A binder for this site on a VapC family toxin, part of a type II toxin-antitoxin system in Lichenihabitans, faces a mixed chemical problem. Acidic side chains, small hydrophobic patches and exposed backbone lie close together, and each calls for a different partner. The binder here is a helical minibinder of 90 residues. All structures and outcomes are computed predictions, with no affinity measurements behind them.

Target sequence: MKAVLIDTHALAWGLYASRRLSNVARTTIGEAENVFVSPASLYEMAHKVRLGKWPEMAPFLPNLIDELVEQGIEMVQLDAKICVLAGSMAWPHRDPFDRLLATTALSHAVPIVSADSIFDGIVSRIW

Starting binder sequence: MSLEILRRERPSREELREVARELREKAREYVGEAVASAVDEEEVETPEDLLEASERLGEALVEAYRRGANVSPEAFRLARRIARVRKALR

Predicted structure:
């Protein structure tokens, strides 16, 4: 058993049971003792739904927090230190959400469950 | 306690009650008696009874969170245990 941070899309795909969640990711999330999610991912989901860019997630937003608690997915703090480190990190990738997630995973010394290979070389990735 | 017993074709009433008791005791320890009281292991006879008790316990945990209860890392691990019990019984 281990602890993992799940990225925004992996969380969403788990919530609406998408086949895009890999079998390795599904098994890893189901078997982990600790599953973490960042508030940055929650903001990203809500933001993209509001902009009309993620209609599949819209039905899940009203009960999102309750569902995370029920599944035992821990909403870790996005503290000021993590934010400063994410903004400063020597990584050319520009996406602020990915930078916050990478820094959060490093802070907790856990791998990230993500389909995005951009994390390779920065934080250990499971997919 | 290992949840593998729940995946057997016919877990015994005693095995089901032992899981229910564990969940109730952990809920009392990590969250509080109000949440723990959602489970009564003496009412558990069948796998469906344990599934229903697990669902009630999960709902009580969510409700405690809504009311502003401090949900500790231990309480999140309990929630994951509850979810695993539900998965093992389906």
């Amino acid at each position: 058993m281990k602890a993992v941070l799940i990225d925004t899309h992996a969380l969403a795909w788990g919530l609406y049971a998408s086949r895009r969640l890999s079998n390795v990711a599904r098994t890893t999330i189901g078997e982990a003792e600790n599953v973490f999610v960042s508030p940055a991912s929650l903001y990203e989901m809500a933001h993209k739904v509001r902009l009309g860019k993620w209609p599949e997630m819209a039905p899940f937003l009203p009960n999102l927090i309750d569902e995370l608690v029920e599944q035992g997915i821990e909403m870790v703090q996005l503290d000021a230190k993590i934010c400063v480190l994410a903004g400063s990190m020597a990584w050319p990738h520009r996406d602020p959400f990915d930078r916050l997630l990478a820094t959060t995973a490093l802070s907790h010394a856990v791998p990230i469950v993500s389909a995005d290979s951009i994390f390779d070389g920065i934080v250990s990735r499971i997919w | 306690m290992s949840l593998e017993i729940l995946r057997r074709e016919r877990p015994s009433r005693e095995e089901l009650r032992e899981v229910a008791r564990e969940l109730r005791e952990k809920a009392r320890e990590y969250v509080g008696e109000a949440v723990a009281s959602a489970v009564d292991e003496e009412e558990v006879e069948t796998p469906e009874d344990l599934l229903e008790a697990s669902e009630r316990l999960g709902e009580a945990l969510v409700e405690a969170y809504r009311r502003g209860a401090n949900v500790s890392p231990e309480a999140f691990r309990l929630a994951r245990r509850i979810a695993r019990v539900r998965k093992a019984l389906r």

The starting design, which is the first running best, meets the target through helices 4 and 5. Swaps always refer to binder residues.

Is it correct to say that the R66H, R80K candidate outperforms the running best?

Prediction: No, it underperforms badly. Binder R66, on helix 4, forms a salt bridge with target D66, which a shorter, mostly neutral histidine is unlikely to keep. Binder R80, on helix 5, hydrogen-bonds to the target backbone at I29, G30, A32 and Q71. The candidate finds no reliable placement, and either swap could be responsible.

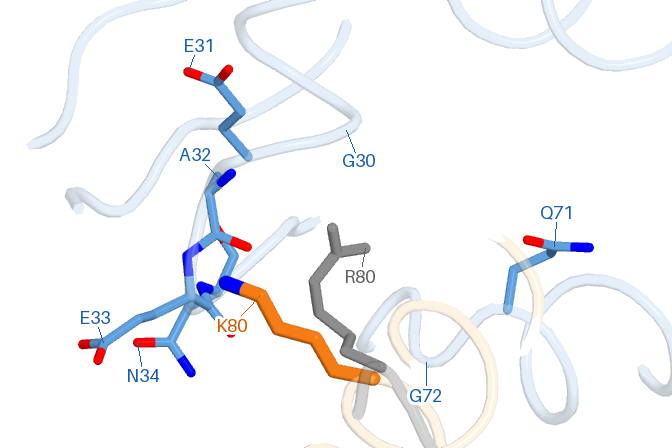
R80K on the earlier pose near target G30, A32 and Q71, with the old side chain gray, the new one orange and target residues blue. Each close-up shows one of several predicted models, with close polar atoms joined by dashes; only those that persist from model to model count as bonds in the text.

Is the combination R66H, P73S, R80K bad news for binding?

Prediction: Yes, binding suffers greatly. Binder P73, on helix 5, only grazes target E74. Serine offers a hydrogen-bond donor there, but adding it to the previous pair does not restore a dependable pose.

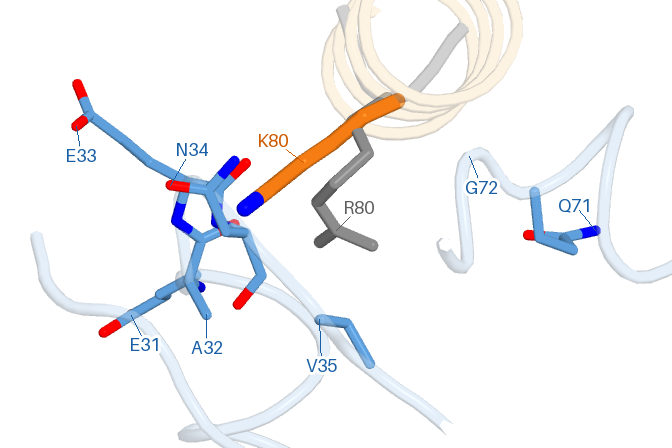
R80K on the earlier pose near target A32, V35 and Q71.

Which binds more tightly, the P73S, R80K candidate or the running best?

Prediction: The candidate, by a wide margin, and it becomes the running best. Binder S73 hydrogen-bonds to target E74. K80 keeps the backbone bonds to target I29, G30 and A32 while giving up Q71, and binder R77 now rests against target E33. The two swaps share the credit. Only R66H separates this candidate from the previous one, so that swap is costly, probably because it removes the salt bridge.

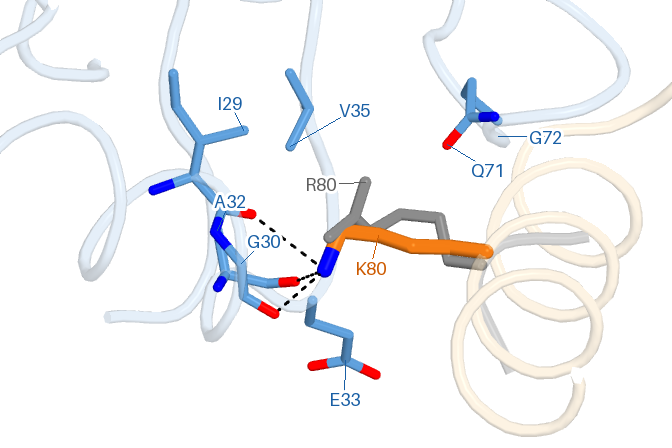
R80K beside target I29, G30, A32 and Q71.

What is the verdict on R7L with R66H?

Prediction: Strongly detrimental, with no trustworthy pose. Binder R7, on helix 1, has no lasting target contact, so the likelier cause is the missing positive charge opposite target D66.

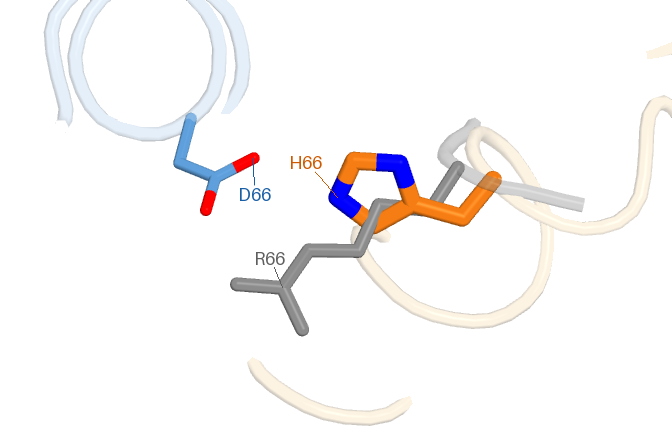
R66H on the earlier pose beside target D66.

Should E59D, L61F and R66H go into affinity maturation together?

Prediction: No, they seem to undermine binding severely, leaving the pose uncertain. On binder helix 4, E59 makes no regular contact and L61 only brushes target V69. R66H remains the main suspect.

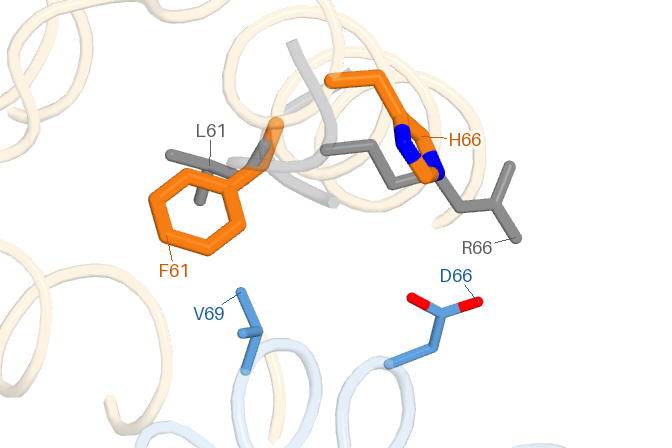
R66H and L61F on the earlier pose near target D66 and V69.

Does the K80M, R86Q candidate outperform the running best?

Prediction: No, it falls far short and has no settled pose. Methionine lacks the amino group with which binder K80 bonds to the target backbone. Glutamine cannot reproduce the salt bridge from binder R86, on helix 5, to target E70. Either loss may matter.

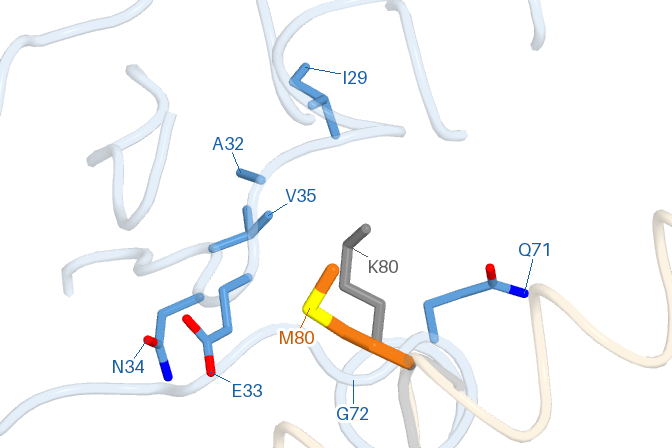
K80M on the earlier pose near target I29, A32 and V35.

Is the combination Y65F, A79L, K80R bad news for binding?

Prediction: Yes, very bad news, and the binder docks differently. Binder Y65, on helix 4, lies against target I65, V69 and M75, whereas F65 meets target R26. Binder A79, on helix 5, skims target V69, E70 and G72, whereas L79 sits against G30 and E31. R80 bonds to the target backbone, including Q71, but that does not rescue the candidate.

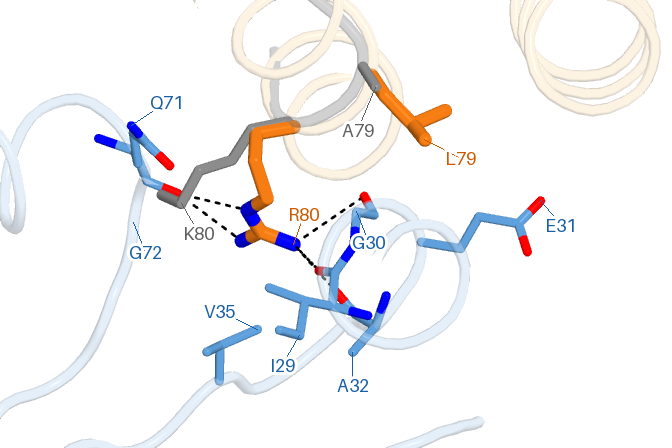
K80R and A79L near target G30, E31 and Q71, with the old binder laid onto the new pose.

Which binds more tightly, the R66H, I82V candidate or the running best?

Prediction: The running best, by far. Binder I82, on helix 5, has no consistent target contact. The lack of a credible pose again points to losing the arginine that pairs with target D66.

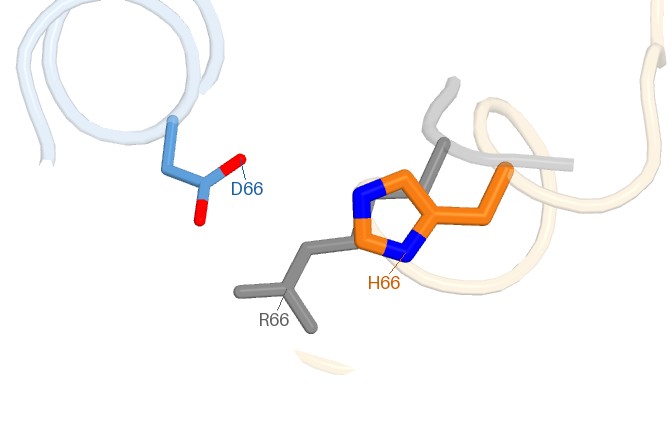
R66H on the earlier pose opposite target D66.

What is the verdict on V62Y with A83D?

Prediction: Highly detrimental, and no clear pose emerges. Binder V62, on helix 4, nestles against target D66, V69 and E70, where tyrosine may be too bulky. Binder A83, on helix 5, lies near target E70 and Q71, so aspartate could be repelled by the glutamate.

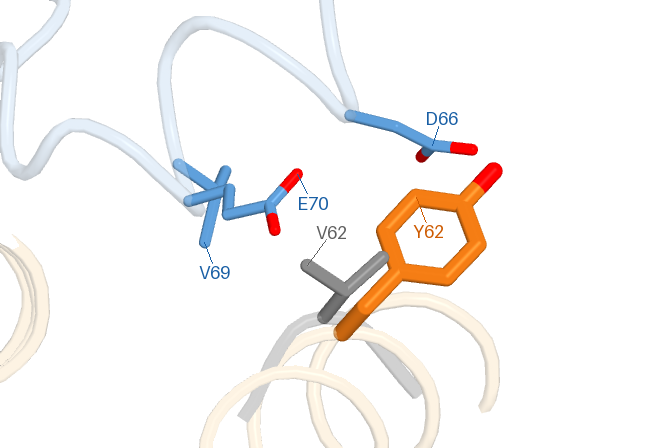
V62Y on the earlier pose near target D66, V69 and E70.

Should S73N, A79T and K80R go into affinity maturation together?

Prediction: No, binding seems much weaker, with no dependable pose. Asparagine may not reproduce the serine's hydrogen bond to target E74, threonine adds a branch close to target V69 and G72, and arginine changes the group facing the target backbone. Their effects cannot be separated.

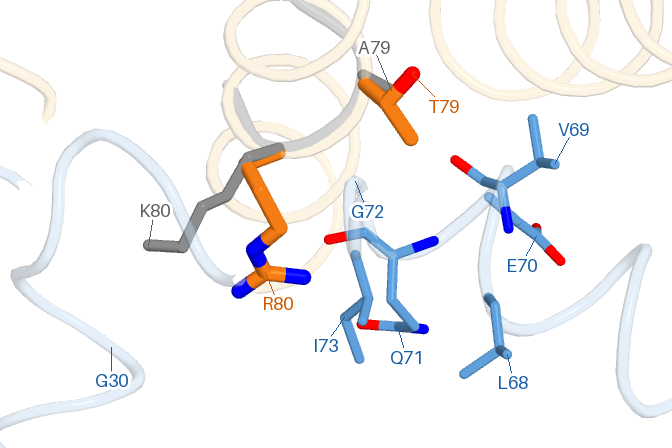
K80R and A79T on the earlier pose near target G30, V69 and G72.

Is it correct to say that the A79L, K80R candidate outperforms the running best?

Prediction: No, it underperforms heavily. The pose shifts, with binder L79 again on target G30 and E31, and R80 bonding to the backbone of target I29, A32 and Q71. This pair therefore does harm even without Y65F. Leucine may be too large for the space that alanine occupies.

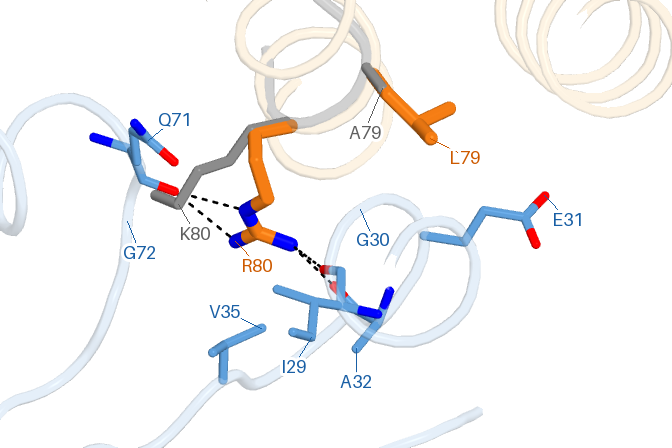
K80R and A79L near target G30, E31 and A32, with the old binder laid onto the new pose.

Is S73P with F76N bad news for binding?

Prediction: Yes, binding drops sharply and the placement is unreliable. Binder F76, on helix 5, spreads its ring over target V69 and the loop from G72 to M75, a surface that small, polar asparagine is unlikely to cover. Proline also removes the hydroxyl that bonds to target E74.

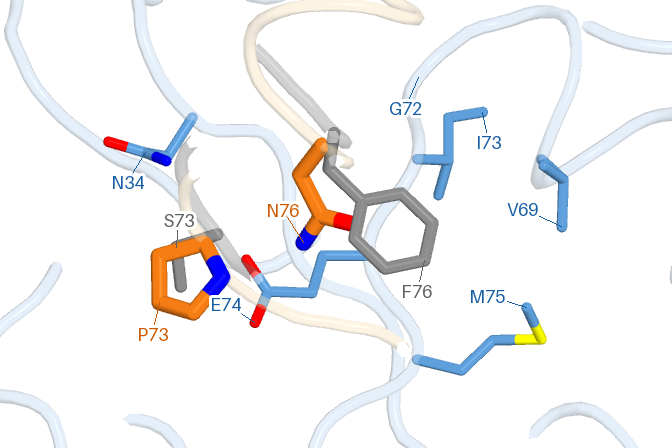
F76N and S73P on the earlier pose near target V69, I73, E74 and M75.

Which binds more tightly, the A79S, R86N candidate or the running best?

Prediction: The running best, by a large margin, and the candidate has no convincing pose. Serine puts a polar group near target V69, while asparagine lacks the reach and charge that binder R86 brings to target E70. Neither swap is tested alone.

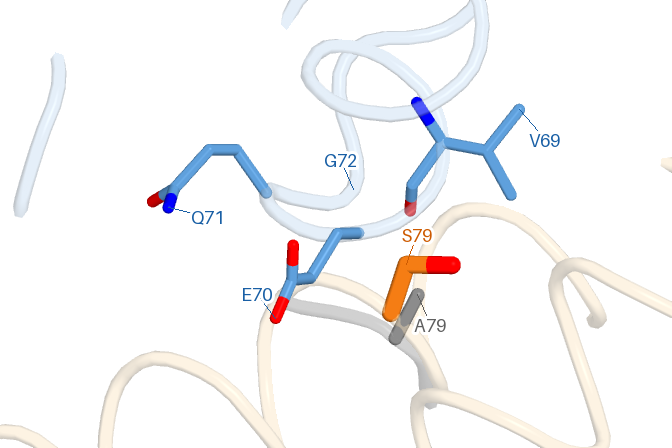
A79S on the earlier pose near target V69, E70 and G72.

What is the verdict on R7L, L61F and I82V together?

Prediction: Beneficial, and this candidate becomes the running best. Binder L7 and V82 make no lasting target contact, and F61 touches target V69 as lightly as leucine does. Binder K80 gains packing against target G72, while R86 loses its salt bridge with target E70. These contacts do not readily explain the gain. Each swap appears earlier alongside R66H, which strengthens the case against the histidine.

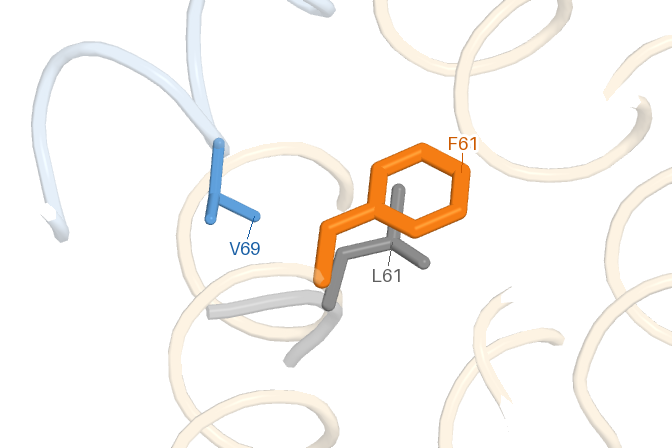
L61F beside target V69.

Should E59I, F61L and R66W go into affinity maturation together?

Prediction: No, they seem to weaken binding greatly, and no firm pose is found. Binder positions 59 and 61 have little or no target contact. Tryptophan is bulky and uncharged, so losing the salt bridge to target D66 is again a plausible cause.

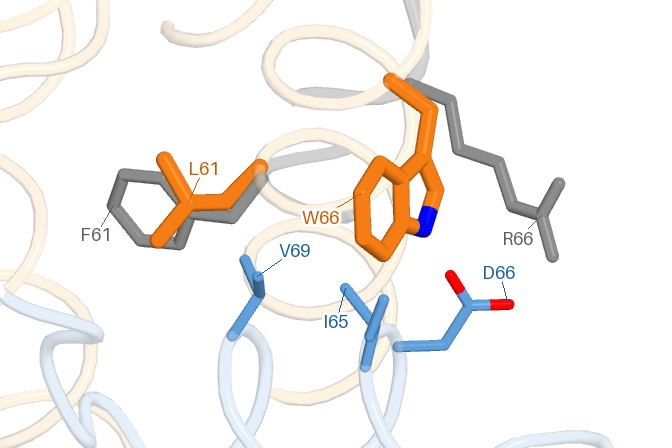
R66W and F61L on the earlier pose near target I65, D66 and V69.

Does the S73P, A79L, K80R candidate outperform the running best?

Prediction: No, it does far worse. Binder P73 gives up the hydrogen bond to target E74. L79 presses on target E70 and G72, R80 regains the backbone of target Q71, and binder F61 packs against target V69. However, binder A83 loses its contact with target Q71, and R86 its bond to the backbone of target E70. The leucine may be wedging that end of helix 5 away.

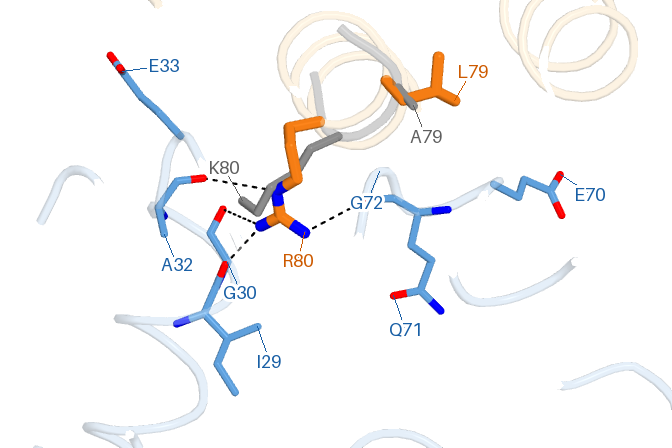
K80R and A79L near target I29, G30, E70 and G72.

The best design overall carries R7L, L61F, P73S, R80K and I82V. It is predicted to bind far better than the start, with a confidently modelled interface.

Final binder sequence: MSLEILLRERPSREELREVARELREKAREYVGEAVASAVDEEEVETPEDLLEASERLGEAFVEAYRRGANVSSEAFRLAKRVARVRKALR

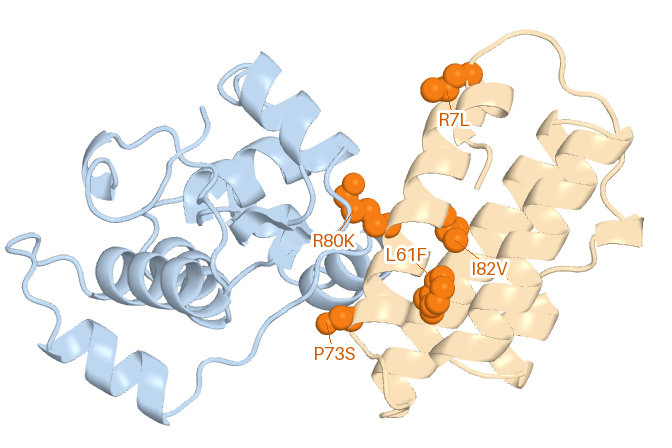
The final complex, with the target pale blue, the binder pale orange and side chains that differ from the start as orange spheres.

The predictions favor a binder with a hydrophobic center and well-placed polar partners around it. Binder V62, Y65 and F76 cover target V69 and its neighbors, suggesting a compact side chain at 62 and aromatic rings at 65 and 76. Arginine at binder position 66, opposite target D66, has the clearest support. Serine at 73 and lysine at 80 are favored as a pair, bonding to target E74 and to the backbone of target I29, G30 and A32. Binder R77, R84 and R86 add contacts at the edge, and alanine appears to suit 79 and 83.

The predictions disfavor histidine at binder position 66. On the weaker evidence of combined swaps, they also disfavor tryptophan at 66, tyrosine at 62, a small polar residue at 76, anything larger than alanine at 79, an acid at 83, and uncharged replacements at 80 or 86.